The site on this target, an mRNA interferase from Microbacteriaceae, is marked above all by an arginine at the end of a helix, with a second arginine just beyond it in a loop. Enzymes of this kind cut messenger RNA. Around the two arginines lie nonpolar side chains from neighboring helices, strands and loops, so a binder meets both positive charge and greasy surface. The binder is an antibody Fv, made of VH and VL. Every structure and every change in binding described here is computed by a structure prediction model; none is measured in the laboratory.

Target sequence: MISRGDICWADLGPVIDHAPAKRRPVVVVQSDIFTHTSIGTIVVVAMSSKLGRARLRGTVFVPKSISGLERDSMVVPTEIITVDRSRMGQPVGRLPRPLLDELDAGLRLVLNL
Starting binder, VH then VL: VH: EVKLVESEGGLVQPGSSMKFSCTASGFTMDYYQMAWVRQVPGKGLEWVANIFPPGAEVDYLDSLKSRFIISRDNAKNILYLQMSSLKSEDTATYYCARATNNLDFNYWGQGTTLTVSS VL: DIVMTQSQKFMSTSVGDRVSVTCKASQNIDGFLAWYQQKPGQSPKALIYSASNRYSGVPDRFTGSGSGTDFTLTINNVQSEDLAYFCQQSPSVVPTFGGGTKLEIK

Predicted starting complex, target first:
Amino acid sequence: MISRGDICWADLGPVIDHAPAKRRPVVVVQSDIFTHTSIGTIVVVAMSSKLGRARLRGTVFVPKSISGLERDSMVVPTEIITVDRSRMGQPVGRLPRPLLDELDAGLRLVLNL
Amino acid sequence: EVKLVESEGGLVQPGSSMKFSCTASGFTMDYYQMAWVRQVPGKGLEWVANIFPPGAEVDYLDSLKSRFIISRDNAKNILYLQMSSLKSEDTATYYCARATNNLDFNYWGQGTTLTVSS
Amino acid sequence: DIVMTQSQKFMSTSVGDRVSVTCKASQNIDGFLAWYQQKPGQSPKALIYSASNRYSGVPDRFTGSGSGTDFTLTINNVQSEDLAYFCQQSPSVVPTFGGGTKLEIK
């Protein structure tokens, strides 16, 4: 069951004949109240292995030892994406509470909430 | 539980070098942006530098970037400030701080005083 | 750089009073303003982020308001330990602080 704070692979590219899909790691930020219904979409934030993105306000550093990914990554709160549930993989990791709190602060900054 | 403890300050002559350390406890420093902020007598608070996780990206107050170096040792949970070519205007209390990703400073050390006088 | 101005350097008050500390930014900073308290001989303590949000453990007698260029920290029920308050802008890559407002407790 996908829940808020989970790290998943998401297929963001078009799938046209054998063309490669654009797979990206994402963090689920949609409320569980919505995600645990029949709603067909999940709101996520993209992750990037480009560590220079640390200079973008609101980013969160996630070591590979925590994310379960092959590389250290940044969660980039300016990259909010709505993903069809059928294009979401199962969770491969989860943000610890302190990093999820930092992501929440970053989202408030980006969205002026 | 979050605690930041700066190394002992001192009195130095102009032109000298000095290095401050800040030992962090109660959190994993690896995940956080860290900073130095100084309080100059009569001028108030002045941001000095910050360092982004994991440690390669840094920013400095422009007037200081030729003389000051911020760095971190994440394995030891220690933040550093190397200061060279010190001037009398560098006299201040220096605070180690943990920054949010908004560059708000939500935790501060006790401060350590540098006096630069001939 | 963005200049933060606290026009009143000193304000006289008494325990139990309600006071307002003002802060003005030299340009629009939306809501990206923090407030800090500093007691004598101590380091600053974070009170407010994003103009109006209290950090955990900060009493509700501290209230932040404003946006754009004009900001206010309202302190209800002033206590003898309430001494100095600083504002700070965060949207610039160069964070800058106001000069501070010191309460003189009678």
């Amino acid at each position: 069951m996908i829940s808020r704070g989970d790290i998943c692979w998401a297929d963001l590219g078009p799938v046209i004949d054998h063309a490669p899909a654009k797979r990206r790691p994402v963090v689920v930020v949609q409320s569980d109240i919505f995600t645990h219904t029949s709603i067909g979409t999940i709101v996520v934030v993209a992750m990037s292995s480009k560590l220079g993105r640390a200079r973008l306000r609101g980013t969160v550093f996630v070591p590979k030892s925590i994310s379960g990914l092959e590389r250290d990554s940044m969660v980039v709160p300016t990259e909010i994406i709505t993903v069809d549930r059928s294009r979401m993989g199962q969770p491969v990791g989860r943000l610890p509470r302190p990093l999820l709190d930092e992501l929440d602060a970053g989202l408030r900054l980006v969205l002026n909430l | 539980e979050v605690k930041l403890v700066e190394s002992e300050g001192g009195l130095v002559q102009p032109g000298s070098s000095m290095k401050f350390s800040c030992t962090a406890s109660g959190f994993t420093m690896d995940y956080y942006q860290m900073a130095w902020v100084r309080q100059v007598p009569g001028k108030g608070l002045e941001w000095v530098a910050n360092i982004f996780p994991p440690g390669a990206e840094v920013d400095y107050l422009d007037s200081l970037k030729s003389r000051f170096i911020i760095s971190r040792d994440n394995a030891k949970n220690i933040l550093y400030l190397q200061m060279s070519s010190l001037k009398s205007e560098d006299t201040a209390t220096y605070y180690c701080a943990r920054a949010t990703n908004n560059l708000d400073f939500n935790y501060w050390g006790q401060g350590t005083t540098l006096t630069v006088s001939s | 750089d963005i200049v933060m101005t606290q026009s009143q350097k000193f304000m006289s008050t008494s325990v139990g009073d309600r006071v307002s500390v003002t802060c003005k930014a030299s340009q629009n900073i939306d809501g990206f303003l923090a407030w800090y308290q500093q007691k004598p001989g101590q380091s600053p303590k974070a009170l407010i982020y994003s103009a109006s949000n209290r950090y955990s453990g900060v009493p509700d007698r501290f209230t932040g308001s404003g946006s754009g260029t004009d900001f206010t920290l309202t302190i209800n029920n002033v206590q003898s330990e309430d001494l100095a308050y600083f504002c700070q802008q965060s949207p610039s890559v160069v964070p800058t602080f106001g000069g501070g407002t010191k309460l003189e407790i009678k």

Numbering is sequential along each chain, not an antibody scheme. Binder residues carry the prefix VH or VL; residues without one belong to the target.

In the starting design, CDR-H2 surrounds Arg55: VH Glu57 and VH Asp59 form salt bridges with it, VH Phe52 lies against it and Ala54, and the backbone of VH Val58 hydrogen-bonds to it. VH Pro53 and VH Pro54 cover Phe61, and VH Tyr31 sits among Pro63, Ile66 and Leu99. CDR-H3 runs past Gly58 and Glu102, while CDR-L3 offers backbone hydrogen bonds to Arg57. This design is the first running best.

The binder bearing VH Y32F and VH L103E is predicted to engage the target far less tightly than the running best does, so neither swap is kept. VH Tyr32, in CDR-H1, rests on Glu102, and VH Leu103, in CDR-H3, on Arg57. The model gives no reliable placement for the replacements, so the contacts cannot explain the loss. An acid near Arg57 might even be expected to help.

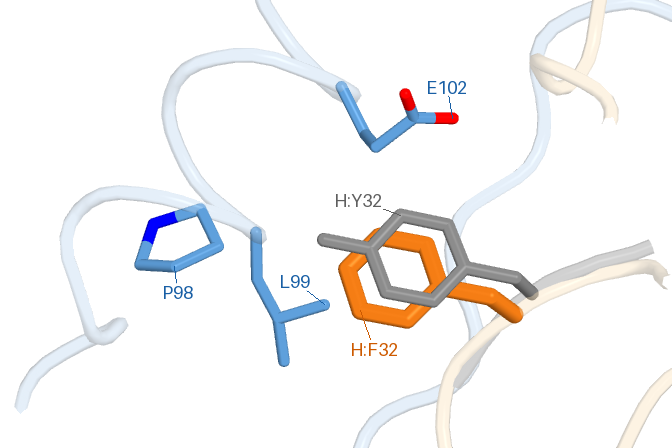
VH Y32F near Pro98, Leu99 and Glu102, with the old side chain in gray, the new one in orange and the target's residues in blue. In every panel, a dashed line is a polar contact in that particular model; the discussion ignores those that don't recur across predictions.

Versus the running best, the VH N101V variant is probably the stronger binder, and it becomes the new running best. In CDR-H3, the side chain of VH Asn101 hydrogen-bonds to the backbone of Gly58 and Glu102. VH Val101 gives that up, touches Gly58, Glu102 and Ala105, and makes a backbone hydrogen bond to Glu102. A likely reason is that a compact nonpolar side chain suits the contact with Ala105.

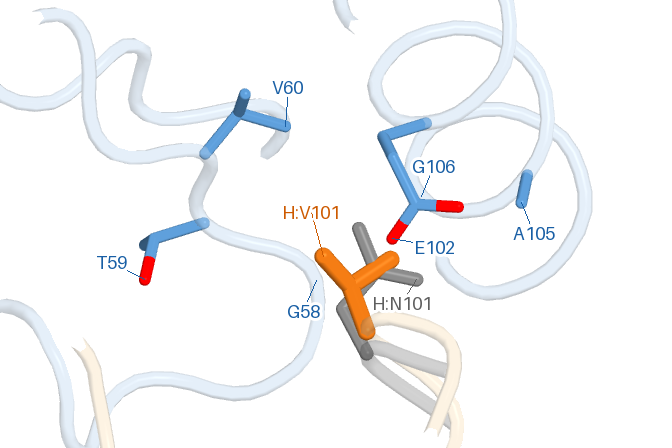
VH N101V beside Gly58, Glu102 and Ala105.

In the variant with VH V101N and VH N102T, the binder's predicted hold on the target is about unchanged, and the running best stays. VH Asn101 regains its side-chain hydrogen bonds to the backbone of Gly58 and Glu102, and adds Thr59. VH Thr102 still touches Leu109 but loses the contact with Ala105 and the hydrogen bond to its backbone that VH Asn102 makes. Gains and losses may simply cancel; the pair does not separate them.

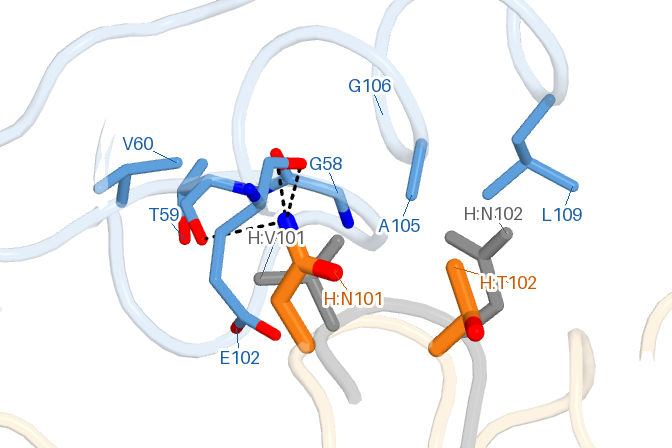
VH V101N and VH N102T near Gly58, Glu102, Ala105 and Leu109.

Carrying VH P54G and VH D59N, the complex with the target appears, in the model, far less stable than the running best, and both swaps are dropped. VH Pro54 covers Leu51 and Phe61, and VH Asp59 pairs with Arg55. The new residues have no dependable pose. Glycine has no side chain to cover a nonpolar patch and asparagine has no charge to offer an arginine, so either swap could contribute.

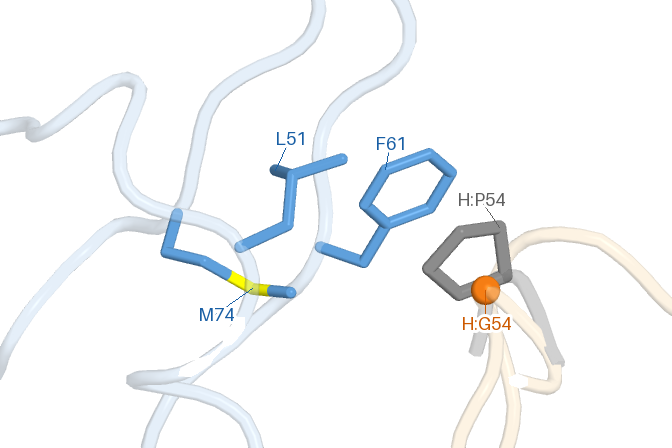
VH P54G near Leu51, Phe61 and Met74, with the variant laid onto the earlier design's pose.

With VH P54L, VH D59E and VL Y49N tried together, binding to the target drops, per model, and the running best stands. VH Leu54 keeps Phe61 but loses Leu51, and VH Glu59 only grazes Arg55, where VH Asp59 forms a salt bridge. VL Tyr49, a framework residue, has no steady contact before or after its swap. The backbone hydrogen bond from VH Val58 to Arg55 also disappears. The weaker grip on Arg55 is a plausible cause, though three swaps are mixed here.

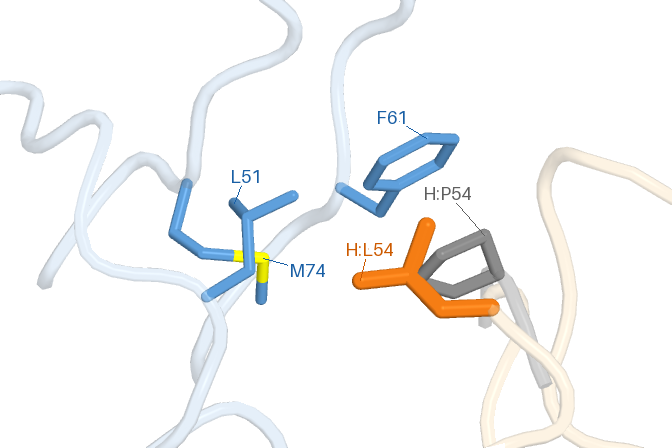
VH P54L near Leu51, Phe61 and Met74.

The binder bearing VH N102R and VH L103W is predicted to engage the target far more tightly than the running best does, and both swaps are carried forward. VH Arg102 keeps Leu109 but gives up the contacts of VH Asn102 with Ala105. VH Leu103 has no steady contact in the running best, whereas VH Trp103 lies against Arg55 and Arg57. A broad aromatic ring can cover arginine side chains well, which may be the larger gain, but the two swaps are not tested apart.

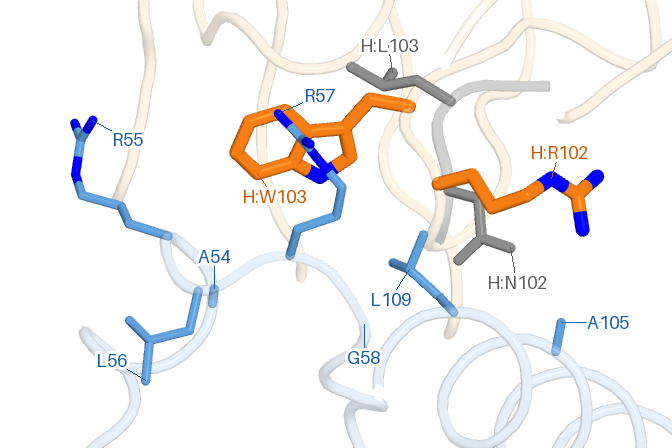
VH N102R and VH L103W near Arg55, Arg57, Ala105 and Leu109.

Versus the running best, the VH Y31P and VH F52I variant is probably the weaker binder, and it is set aside. VH Pro31 still meets Pro63 and Leu99 but no longer Ile66, while VH Ile52 keeps the contacts of VH Phe52 with Ala54 and Arg55. VH Val58 loses its backbone hydrogen bond to Arg55, too. Both swaps remove an aromatic ring, and the smaller nonpolar surface may explain the drop.

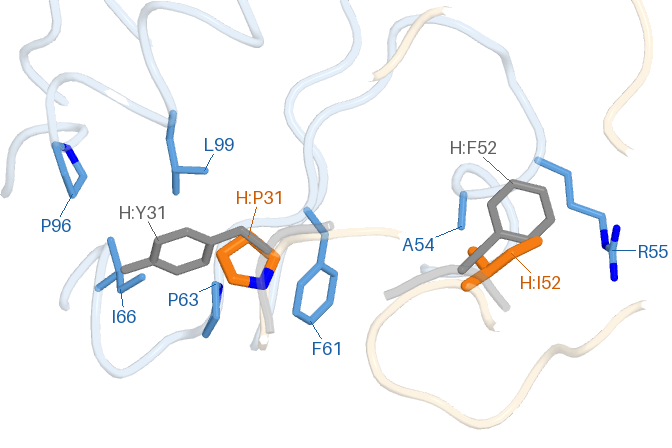
VH Y31P and VH F52I near Ala54, Arg55, Pro63, Ile66 and Leu99.

In the variant with VH Y32N and VL P91W, the binder's predicted hold on the target is weaker, and the running best remains. VH Asn32 makes only marginal contact with Glu102, where VH Tyr32 rests firmly. VL Trp91, in CDR-L3, keeps the backbone hydrogen bond to Arg57 that VL Pro91 makes. The shorter side chain at VH 32 is the likelier source of the loss, although the pair leaves this open.

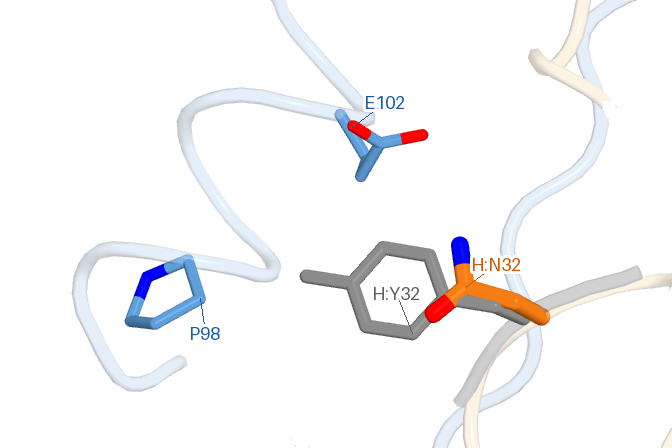
VH Y32N near Pro98 and Glu102.

Carrying VH Y31E, the complex with the target appears, in the model, far less stable than the running best, and the swap is rejected. VH Glu31 still touches Pro63 and Leu99 but loses Ile66. As this is a single swap, the loss belongs to it: a negative charge probably sits poorly among these nonpolar neighbors, where the tyrosine ring fits.

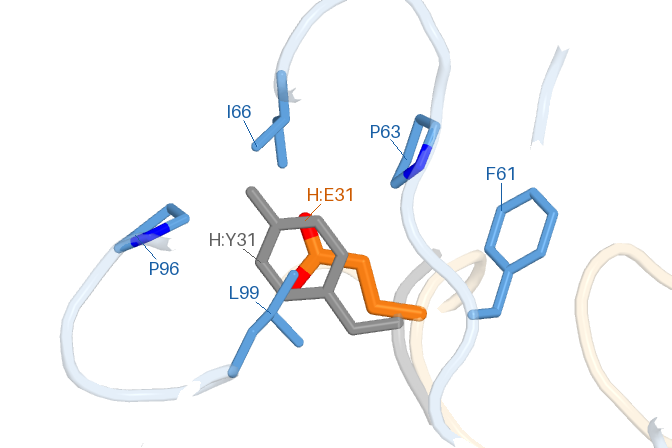
VH Y31E near Pro63, Ile66, Pro96 and Leu99.

With VH D59N and VL S90D tried together, binding to the target holds about steady, per model, and the running best is kept. VH Asn59 loses the salt bridge to Arg55 and barely reaches it, and the backbone hydrogen bond from VH Val58 goes as well. VL Asp90 replaces the backbone hydrogen bond of VL Ser90 with a salt bridge to Arg57. One charge pair may be compensating for the other.

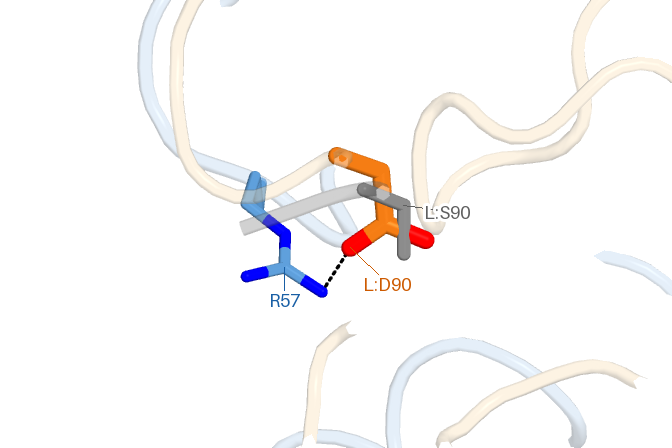
VL S90D near Arg57.

The binder bearing VH E57K and VH W103Q is predicted to engage the target far less tightly than the running best does, and neither swap survives. VH Lys57 puts a positive charge close to Arg55, in place of the salt bridge from VH Glu57. VH Gln103 hydrogen-bonds to Arg57 but gives up the contact of VH Trp103 with Arg55. Repulsion between like charges and the lost ring are both reasonable suspects.

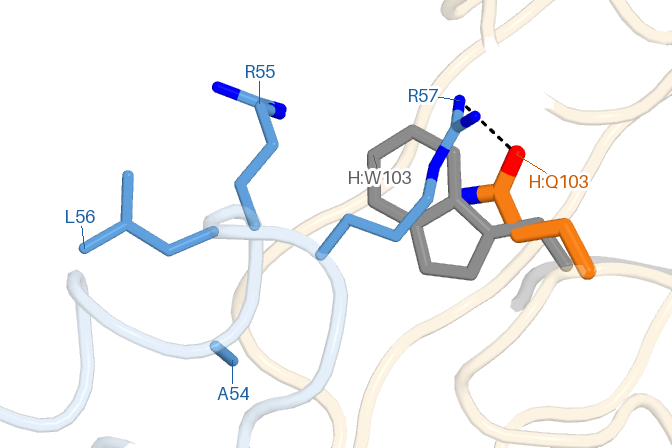
VH W103Q near Arg55, Leu56 and Arg57.

Versus the running best, the VH E57D, VH T100N and VL F32L variant is probably the stronger binder, and all three swaps are carried forward. VH Asp57 preserves the salt bridge to Arg55. VH Asn100 touches Glu102 only lightly, as VH Thr100 does, and VL Leu32 loosens the contact of VL Phe32 with Leu109. The backbone of VH Val101 regains a hydrogen bond to Glu102. The contacts do not clearly explain the gain or show which swap brings it.

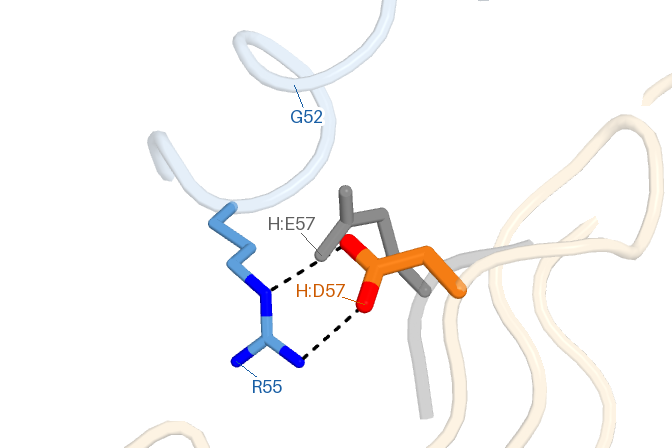
VH E57D near Gly52 and Arg55.

In the variant with VH D30E and VL P91Y, the binder's predicted hold on the target is stronger, and this becomes the new running best. VH Asp30, in CDR-H1, only brushes Phe61, whereas VH Glu30 rests on Phe61 and Pro63. VL Tyr91 keeps the backbone hydrogen bond to Arg57, and VH Tyr31 gains Pro96. The longer reach of glutamate may help, but credit is shared between the swaps.

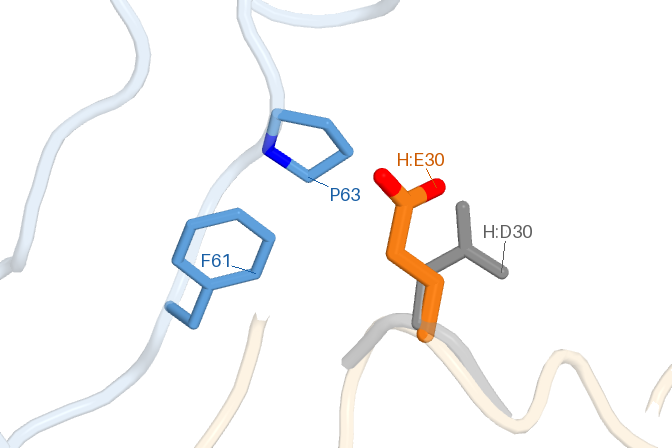
VH D30E near Phe61 and Pro63.

Carrying VH P53F, the complex with the target appears, in the model, less stable than the running best, and the proline stays. VH Pro53 touches Phe61; VH Phe53 touches Ala54, Phe61 and Met74. Yet VH Glu30 loses Pro63, and VH Val58 loses its backbone hydrogen bond to Arg55. The bulkier ring probably disturbs its neighbors more than its own contacts repay.

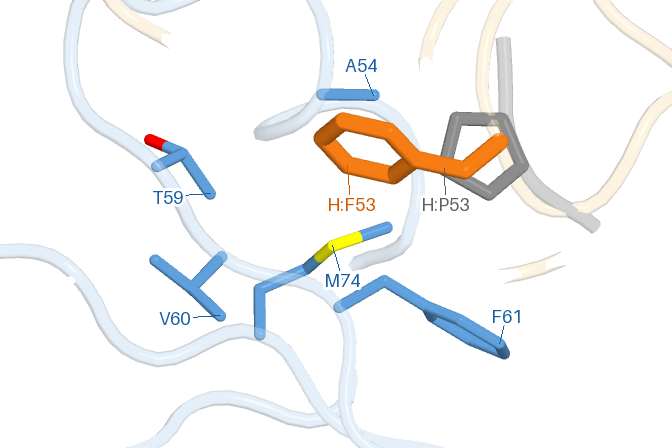
VH P53F near Ala54, Phe61 and Met74.

With VH V101Y and VH R102L tried together, binding to the target drops sharply, per model, and the running best is unchanged. VH Tyr101 keeps the backbone hydrogen bonds to Gly58 and Glu102 and reaches Thr59 and Val60, but loses Ala105. VH Leu102 touches Ala105 and Leu109. Meanwhile VH Trp103 lets go of Arg55 and Leu56. Tyrosine's bulk may push the loop out of place, though the pair does not prove it.

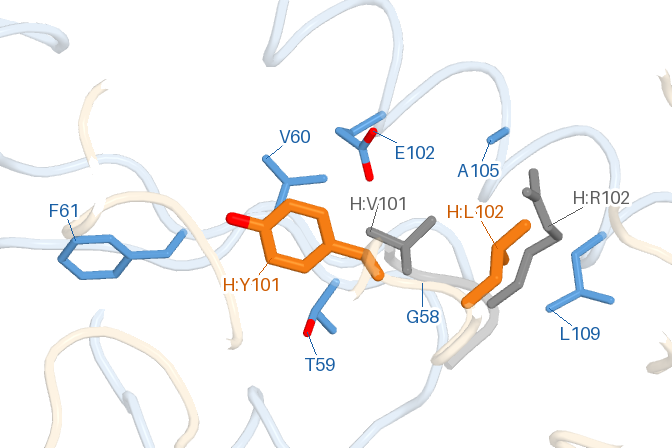
VH V101Y and VH R102L near Gly58, Thr59, Val60, Glu102, Ala105 and Leu109.

The overall best is therefore the variant that adds VH D30E and VL P91Y to the earlier accepted swaps, and it is predicted to bind far better than the starting design.

Final binder, VH then VL: VH: EVKLVESEGGLVQPGSSMKFSCTASGFTMEYYQMAWVRQVPGKGLEWVANIFPPGADVDYLDSLKSRFIISRDNAKNILYLQMSSLKSEDTATYYCARANVRWDFNYWGQGTTLTVSS VL: DIVMTQSQKFMSTSVGDRVSVTCKASQNIDGLLAWYQQKPGQSPKALIYSASNRYSGVPDRFTGSGSGTDFTLTINNVQSEDLAYFCQQSYSVVPTFGGGTKLEIK

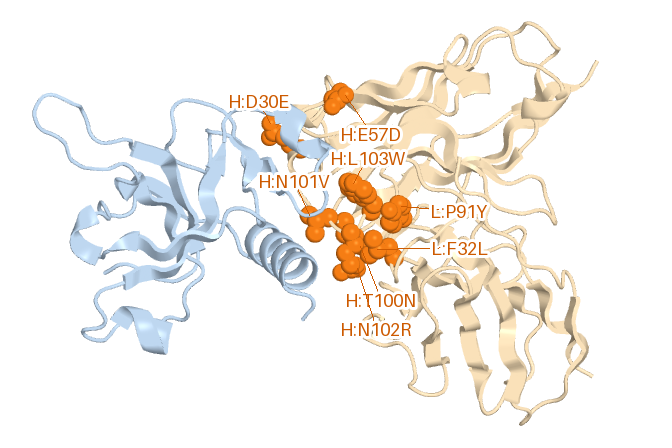
The whole final complex, with the target in pale blue, the binder in pale orange and the side chains that differ from the start as orange spheres.

What this target wants, as far as the predictions favor anything, is acid and aromatic surface around its two arginines, and well-fitted nonpolar contacts beside them. VH 57 favors an acid facing Arg55: aspartate and glutamate both form the salt bridge, while lysine appears in a much weaker pair. Aspartate at VH 59 also serves Arg55, but asparagine there is tolerated when VL Asp90 pairs with Arg57. VH 103 favors tryptophan across the arginines; glutamate and glutamine both appear in losing pairs. VH 101 favors a small nonpolar residue, as the single swap to valine shows, and tyrosine there is a risk. VH 31 favors tyrosine among Pro63, Ile66, Pro96 and Leu99, and a negative charge there is best avoided. VH Tyr32 is worth keeping against Glu102, as are VH Pro53 and VH Pro54 against Phe61, with only the case against phenylalanine at VH 53 resting on a single swap. At VL 91 the hydrogen bond to Arg57 comes from the backbone, so the side chain is freer to vary.